Interviewer: The target is eS12, a protein of the small ribosomal subunit, and the design is a helical minibinder of 94 residues.

The target sequence is: MADVDVDVPSAAPVLDGAMDINTALQEVLKKSLIADGLVHGIHQACKALDKRQAVLCILAESFDEPNYKKLVTALCNEHQIPLIRVDSHKKLGEWSGLCKIDKEGKPRKVCGCSVVVIKDFGEETPALDVVKDHLRQNS

The starting binder is: SLYEQVKRYQGKLVNLVEELMSILRKAKSLRAFLENLPRIARVIRKIEEIIKKVKMERKKKEFKDMLELLIWLVKYNRERYEREERARELGLHN

Structure prediction before any mutation:
Amino acid sequence: MADVDVDVPSAAPVLDGAMDINTALQEVLKKSLIADGLVHGIHQACKALDKRQAVLCILAESFDEPNYKKLVTALCNEHQIPLIRVDSHKKLGEWSGLCKIDKEGKPRKVCGCSVVVIKDFGEETPALDVVKDHLRQNS
Amino acid sequence: SLYEQVKRYQGKLVNLVEELMSILRKAKSLRAFLENLPRIARVIRKIEEIIKKVKMERKKKEFKDMLELLIWLVKYNRERYEREERARELGLHN
């Protein structure tokens, strides 16, 4: 019977069956990019927020410009747009498609991105449900 | 030092951004927006004066770019309220 190796009981099956928030966010960003629903960069993101076109905003904490962080946060609060913070602007850039794919299929020339706005989630996936659950738990 | 000067000016700018956003959030009509124009203009002038004093060129450019964005936000909000007012007046012309 290979149903369970009791030496790694509940923790391993839960970890294997659970999608973490970072993986879910990457998939949501990918689907939004395909649907032309992404806006990159501070100026375009803030404009989309004020136009009420945004359904989600992602802000990199490694971004060291407090004036812009205050502005983005204020716009999200004013328009009741969910805000997710990630730790690295390089990872946010990679996850949102600011990179070139080399001959081996690997990302190259990754540009950092401090703020990304999603206007359209595109195709609904289980990853979107994970992100929505995360927002409910952390609100 | 130059870094401490920039940090101090950043702190002042954060407060001014917060003040501007508060004015825009509370100005819900064309009339309310226009009544607050002198306050908006004063906040923008204060930001301009800070930018003139910043000596580190990279940060000065960054603050100028932010000011351009703030001015865009002010103009967009004014134009939105003007459109809403015209729509209301067109009902009177029909």

What kind of site does the binder face?

Designer: A mostly helical one. One target helix presents His43, Cys46, Lys47, Asp50 and Lys51, and another stretch runs from Pro66 through Leu71 to His79, so nonpolar surface is mixed with charged groups. The binder meets it with helices 1 and 3. All structures and outcomes here are computed, not measured, with changes in binding taken from how a structure prediction model scores each variant's interface. Each round is compared with the baseline, the best design so far.

Interviewer: The first round is Met66Phe. How does it fare?

Designer: It is predicted to bind far worse. Met66, on binder helix 3, rests against the target's Asn67 and Tyr68, with a backbone hydrogen bond to the latter. With phenylalanine, the model cannot place the binder reliably. A rigid ring may not fit where a flexible chain does.

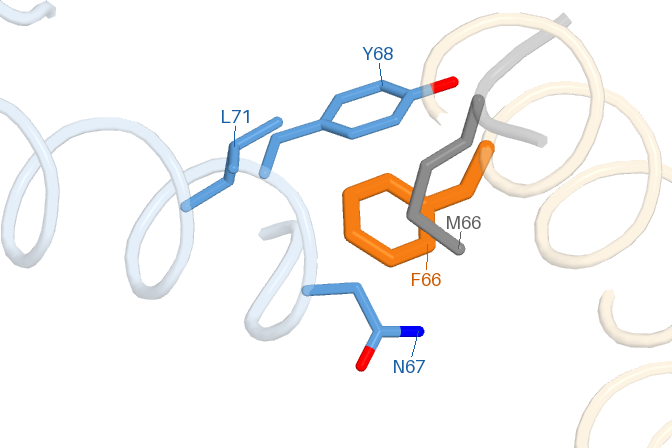
Met66Phe is shown with the old side chain gray, the new one orange, and target residues Asn67, Tyr68 and Leu71 blue. In every panel, a dashed line is a polar contact in that particular model; some don't hold up in repeat predictions, and the text doesn't count them.

Interviewer: What about Leu70Phe?

Designer: That is expected to hurt badly. The binder's Leu70, a turn further along helix 3, makes a nonpolar contact with target Leu71. The variant has no dependable bound structure, so I can only infer that the larger ring crowds this meeting of helices.

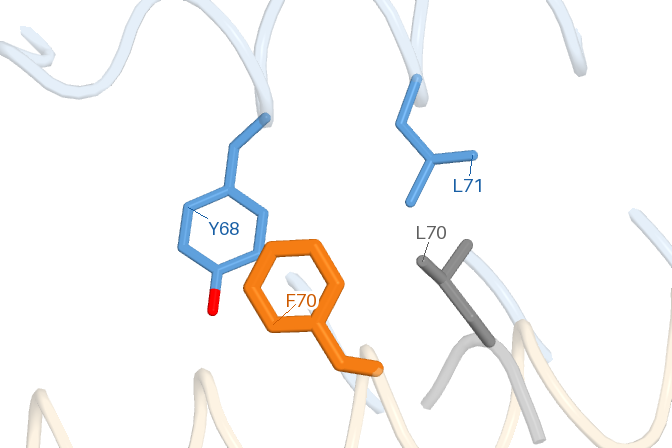
Leu70Phe is shown with target Tyr68 and Leu71.

Interviewer: And Phe63Glu?

Designer: It is far inferior by the score. Phe63, on binder helix 3, only grazes target Asn67, and the variant's placement is uncertain. So faint a contact does not explain the loss. The ring might support the binder's own fold in a way a charged group cannot.

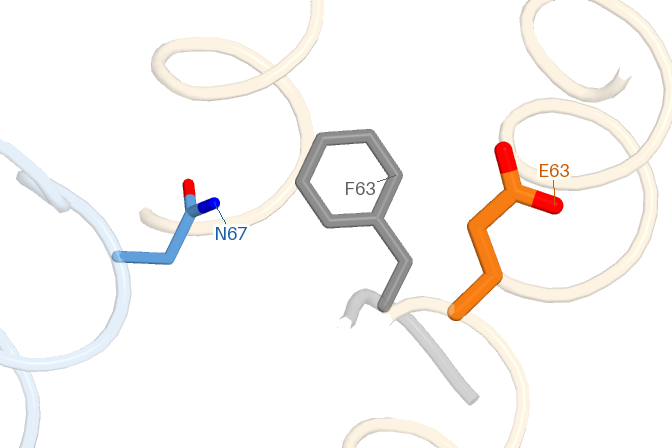
Phe63Glu is overlaid on the baseline pose beside target Asn67.

Interviewer: What does Gln10Ser do?

Designer: The variant is predicted to bind much worse. Gln10, on binder helix 1, lies against target Pro66, and with serine no convincing arrangement emerges. Serine is still polar but considerably shorter, so it may fail to reach the proline ring.

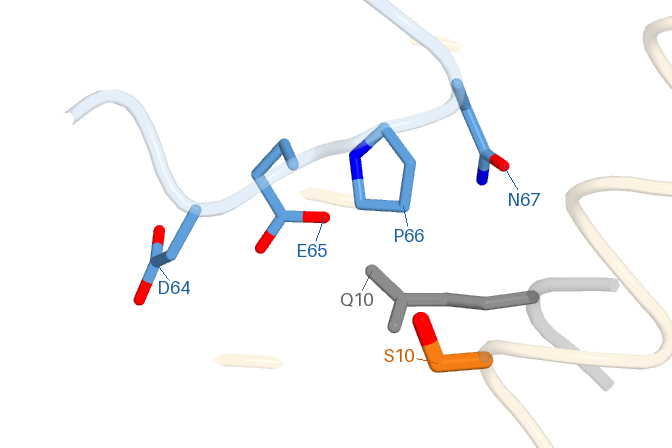
Gln10Ser appears with target Asp64, Glu65, Pro66 and Asn67.

Interviewer: How does Arg80Lys compare with the baseline?

Designer: By the score, it is greatly inferior. Arg80, on binder helix 3, sits near another positive residue, target Arg52. Lysine keeps that like charge while giving up arginine's broad hydrogen-bonding group. That could be the cost, though the new complex is too uncertain to tell.

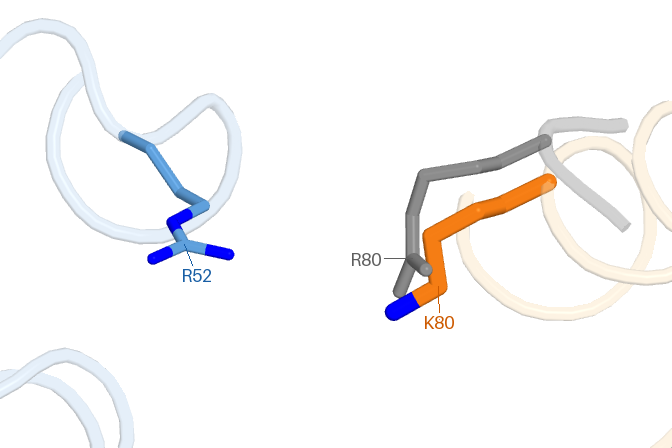
Arg80Lys is shown beside target Arg52.

Interviewer: What happens with Gln10Ile?

Designer: It is expected to hurt severely. The original glutamine leans on target Pro66, and a nonpolar replacement could in principle suit that ring, yet the binder loses its well-defined position. Glutamine's reach or its polar tip may matter more than added hydrophobicity.

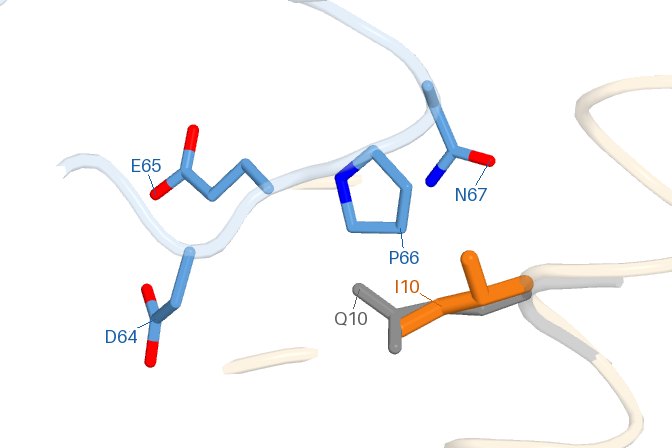
Gln10Ile is overlaid on the baseline pose near target Glu65, Pro66 and Asn67.

Interviewer: And the round with Glu18Arg?

Designer: That design is predicted to bind far worse. Glu18, on binder helix 1, lightly brushes target Lys70. There are no trustworthy contacts for the arginine, but reversing the charge beside a lysine plausibly turns attraction into repulsion.

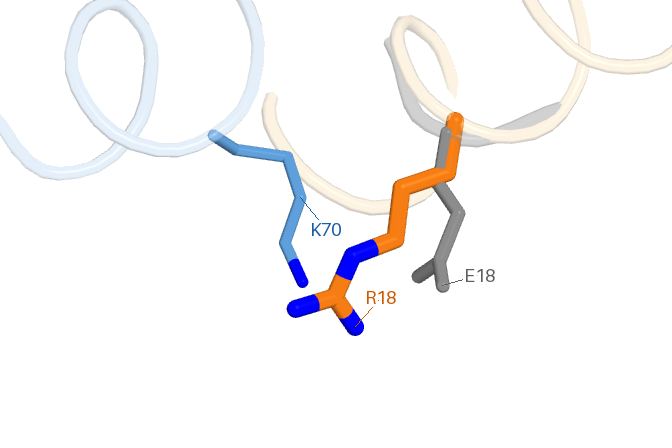
Glu18Arg is overlaid on the baseline pose beside target Lys70.

Interviewer: Where does Gln10Leu land?

Designer: It is far inferior by the score, with no clear binding arrangement. Leucine is close to glutamine in size but lacks its amide. Since serine, isoleucine and leucine all fall short beside target Pro66, I infer that this position needs length and polarity together.

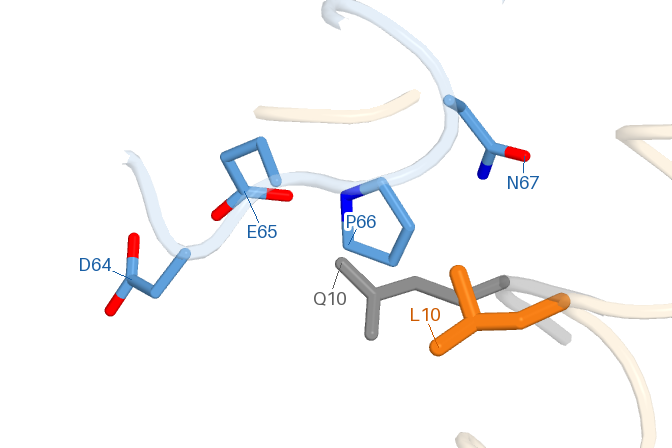
Gln10Leu appears with target Asp64, Glu65, Pro66 and Asn67.

Interviewer: What about Arg80Trp?

Designer: This mutation is expected to hurt a great deal. It removes the like charge near target Arg52, yet leaves the binder's placement unresolved. Neither keeping the charge with lysine nor removing it with tryptophan works, which suggests that arginine's particular shape or hydrogen bonding is useful.

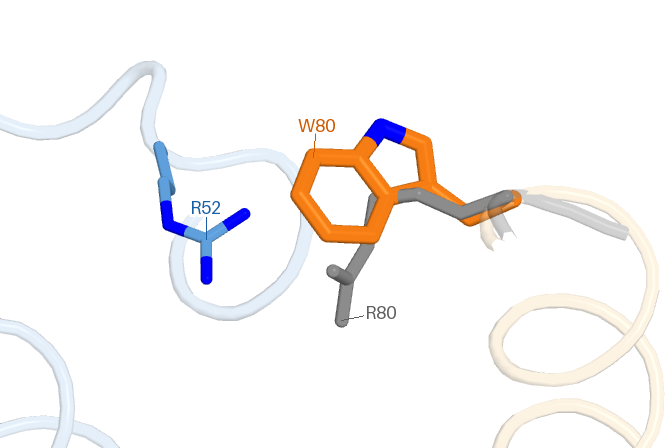
Arg80Trp is overlaid on the baseline pose beside target Arg52.

Interviewer: How does Leu69Lys come out?

Designer: It is predicted to bind much worse. Leu69, on binder helix 3, nestles among the target's His43, Cys46, Lys47 and Leu71, bridging both parts of the site. The variant yields no reliable complex. Burying a positive charge there, next to target Lys47, is probably costly.

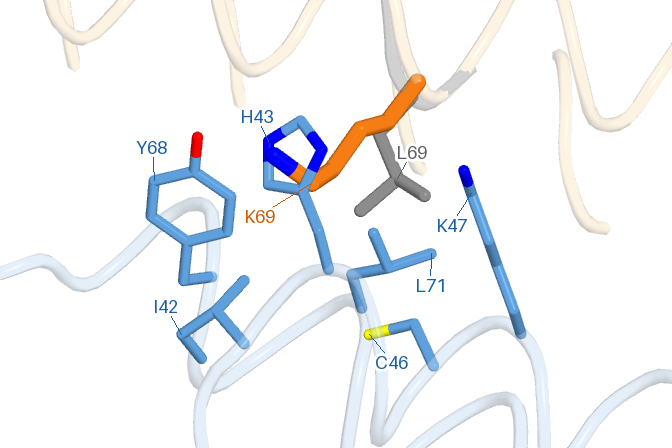
Leu69Lys is overlaid on the baseline pose among target His43, Cys46, Lys47 and Leu71.

Interviewer: And Trp72Asp?

Designer: The score rates it far inferior. Trp72, on binder helix 3, lies against target Lys47 and Lys51. Aspartate offers them an opposite charge, but the model settles on no clear fit. The lysines' long carbon chains may be better served by a broad ring than by a small acid.

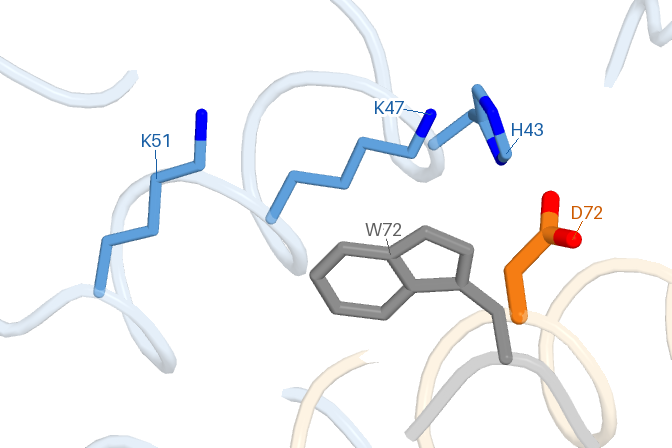
Trp72Asp is shown with target His43, Lys47 and Lys51.

Interviewer: What is the effect of Asp65Leu?

Designer: It is expected to hurt heavily. Asp65, on binder helix 3, has a backbone hydrogen bond with target His43, and the leucine variant cannot be positioned with confidence. A larger, nonpolar side chain may disturb that close polar approach. The starting design is still the baseline.

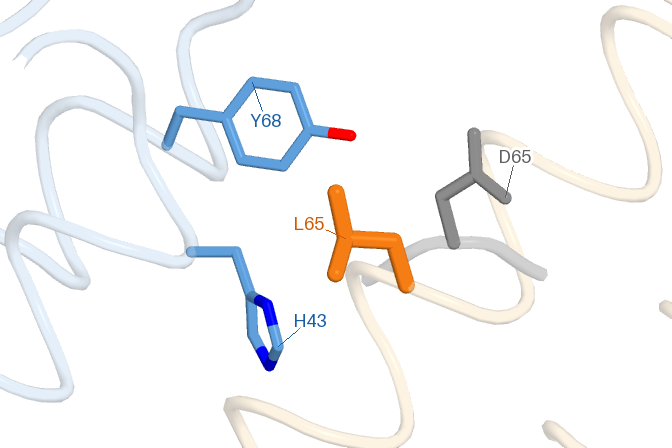
Asp65Leu appears with target His43 and Tyr68.

Interviewer: What about Leu73Ile?

Designer: It is predicted to bind far better, and it becomes the baseline. Leu73, on binder helix 3, touches target Asp50 and Leu71, and isoleucine keeps the same partners. Over on helix 1, binder Val17 gains a contact with target Lys70. The two side chains have the same atoms, but isoleucine branches nearer the backbone, which may let the helices seat a little differently. The contacts alone do not account for so large a gain.

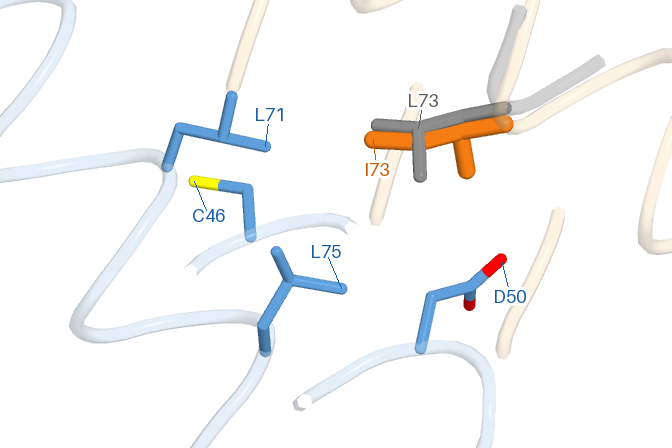
Leu73Ile is shown with target Cys46, Asp50, Leu71 and Leu75.

Interviewer: With Ile73 in place, how does Met66Phe fare?

Designer: Again it is predicted to bind far worse. Methionine's contacts with target Asn67 and Tyr68 give way to an ill-defined complex. The same result in both backgrounds suggests that the ring is a poor local fit.

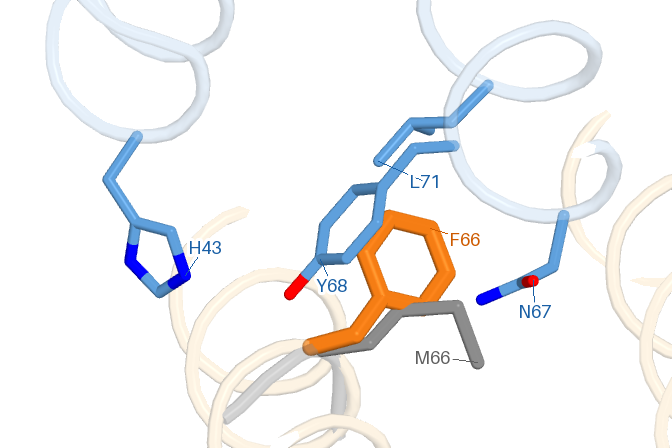
Met66Phe is overlaid on the baseline pose near target His43, Asn67, Tyr68 and Leu71.

Interviewer: And Leu69His?

Designer: It is greatly inferior by the score. Leucine fits among target His43, Cys46, Lys47 and Leu71, whereas histidine leaves the binder without a credible position. Histidine is flat and polar, and lysine is long and charged, so both results point to a need for compact, nonpolar bulk.

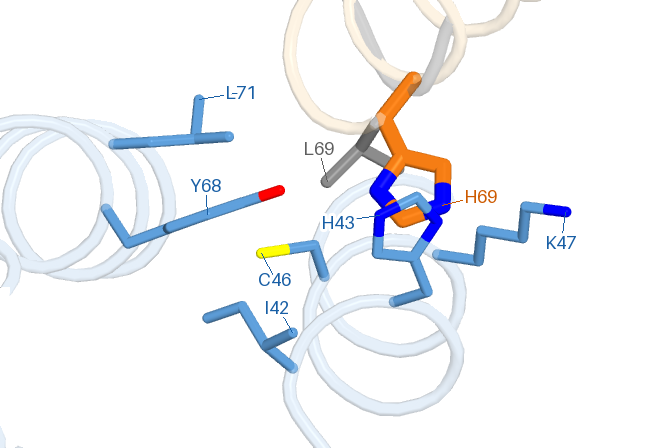
Leu69His is overlaid on the baseline pose among target His43, Cys46, Lys47 and Leu71.

Interviewer: What does Phe63Asn do?

Designer: It is expected to hurt sharply. Asparagine skims target Asn67 just as phenylalanine does, and the losses appear elsewhere. Binder Gln10 gives up the hydrogen bonds it makes in this baseline to target Glu65 and Asn67, and binder Val17 leaves target Lys70. Together with the glutamate result, this suggests that Phe63 helps hold helix 1 in position.

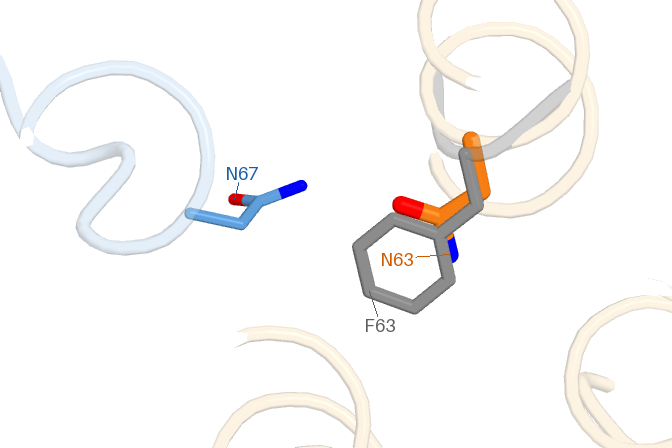
Phe63Asn is shown beside target Asn67.

Interviewer: How does Arg25Ala compare?

Designer: It is predicted to bind about equally well. Arg25, on binder helix 1, rests against target Glu78, which alanine hardly reaches, while binder Leu13 picks up a contact with target Asn67. Either the arginine contributes little or the changes offset each other. The baseline keeps Arg25.

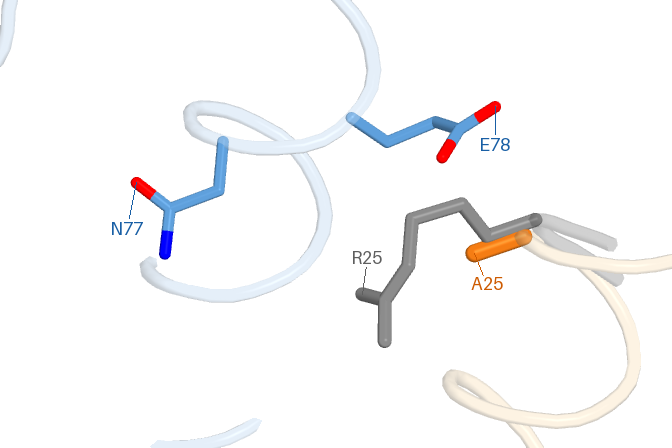
Arg25Ala appears with the target's Asn77 and Glu78.

Interviewer: And the binder's Asn77Arg?

Designer: That is expected to help, and it joins Ile73 in the baseline. The asparagine, on helix 3, hydrogen bonds to target Asp50. Arginine lies against that aspartate and forms salt bridges with both it and target Glu78. Its length and positive charge probably suit the gap between the two acids. Elsewhere, binder Glu62 comes into contact with target Glu65, while binder Gln10 loses its hydrogen bond to that residue.

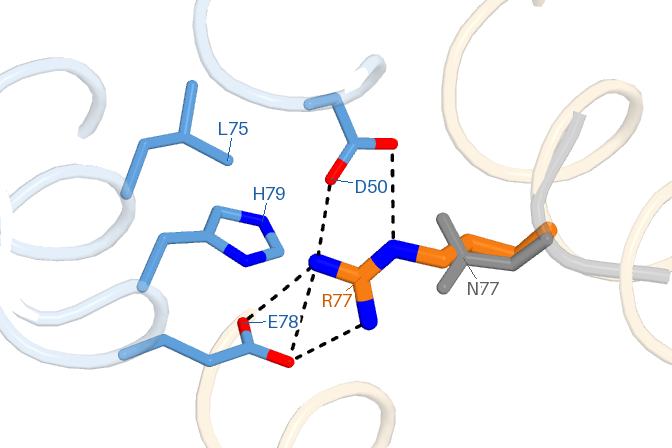
Asn77Arg is shown with target Asp50, Leu75, Glu78 and His79.

Interviewer: What happens with Tyr76His?

Designer: By the score it is roughly level, so Tyr76 stays. The tyrosine, on binder helix 3, touches target Asp50 and Lys51. Histidine keeps only Lys51, while binder Ile73 regains a contact with Asp50 that the current baseline lacks. That may make up for the smaller ring.

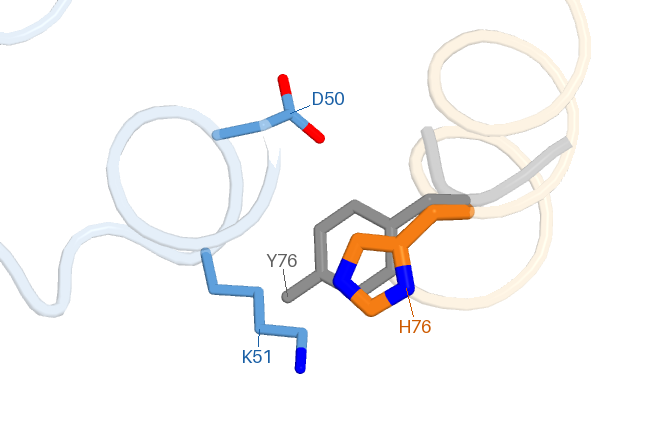
Tyr76His appears with target Asp50 and Lys51.

Interviewer: Which design is best overall?

Designer: The one carrying Leu73Ile and Asn77Arg. It is predicted to bind far better than the start, and its interface is modelled with confidence.

Its sequence is: SLYEQVKRYQGKLVNLVEELMSILRKAKSLRAFLENLPRIARVIRKIEEIIKKVKMERKKKEFKDMLELLIWIVKYRRERYEREERARELGLHN

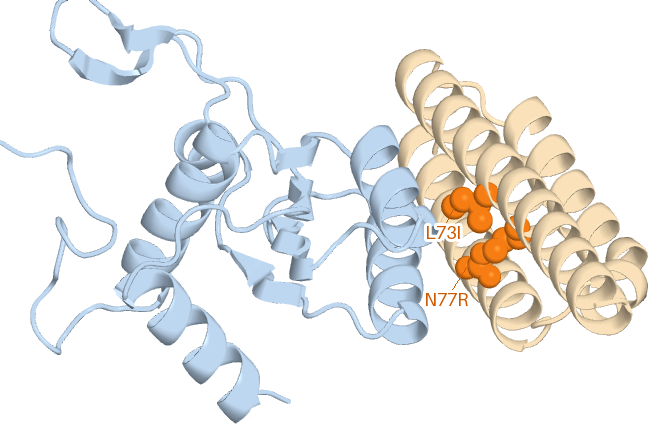
The whole final complex is shown with the target pale blue, the binder pale orange, and the side chains from Leu73Ile and Asn77Arg as orange spheres.

Interviewer: So what does this target want from a binder?

Designer: The predictions favor a closely fitted, nonpolar center around target Leu71, supplied by the binder's Val17, Met21, Leu69, Leu70 and Ile73. Shape matters here, with isoleucine strongly preferred to leucine at 73. Beside that center, they favor flexible Met66 against target Asn67 and Tyr68, and broad Trp72 against target Lys47 and Lys51.

Around the edge, they favor polar side chains of suitable reach. Binder Arg77 spans target Asp50 and Glu78, Glu18 pairs with target Lys70, Gln10 meets target Pro66 and Asn67, and Asp65 sits by target His43. In the final model, binder Arg80 hydrogen bonds to the backbone of target Asp50, which may explain its value despite the positive neighbor. Binder positions 25 and 76 look more tolerant, though each has only one substitution to judge by.

The predictions argue against phenylalanine at binder positions 66 and 70, polar or charged residues at 69, a small acid at 72, a positive charge at 18, and nonpolar replacements at 10 and 65. They also favor keeping Phe63, which hardly meets the target but may support the residues that do.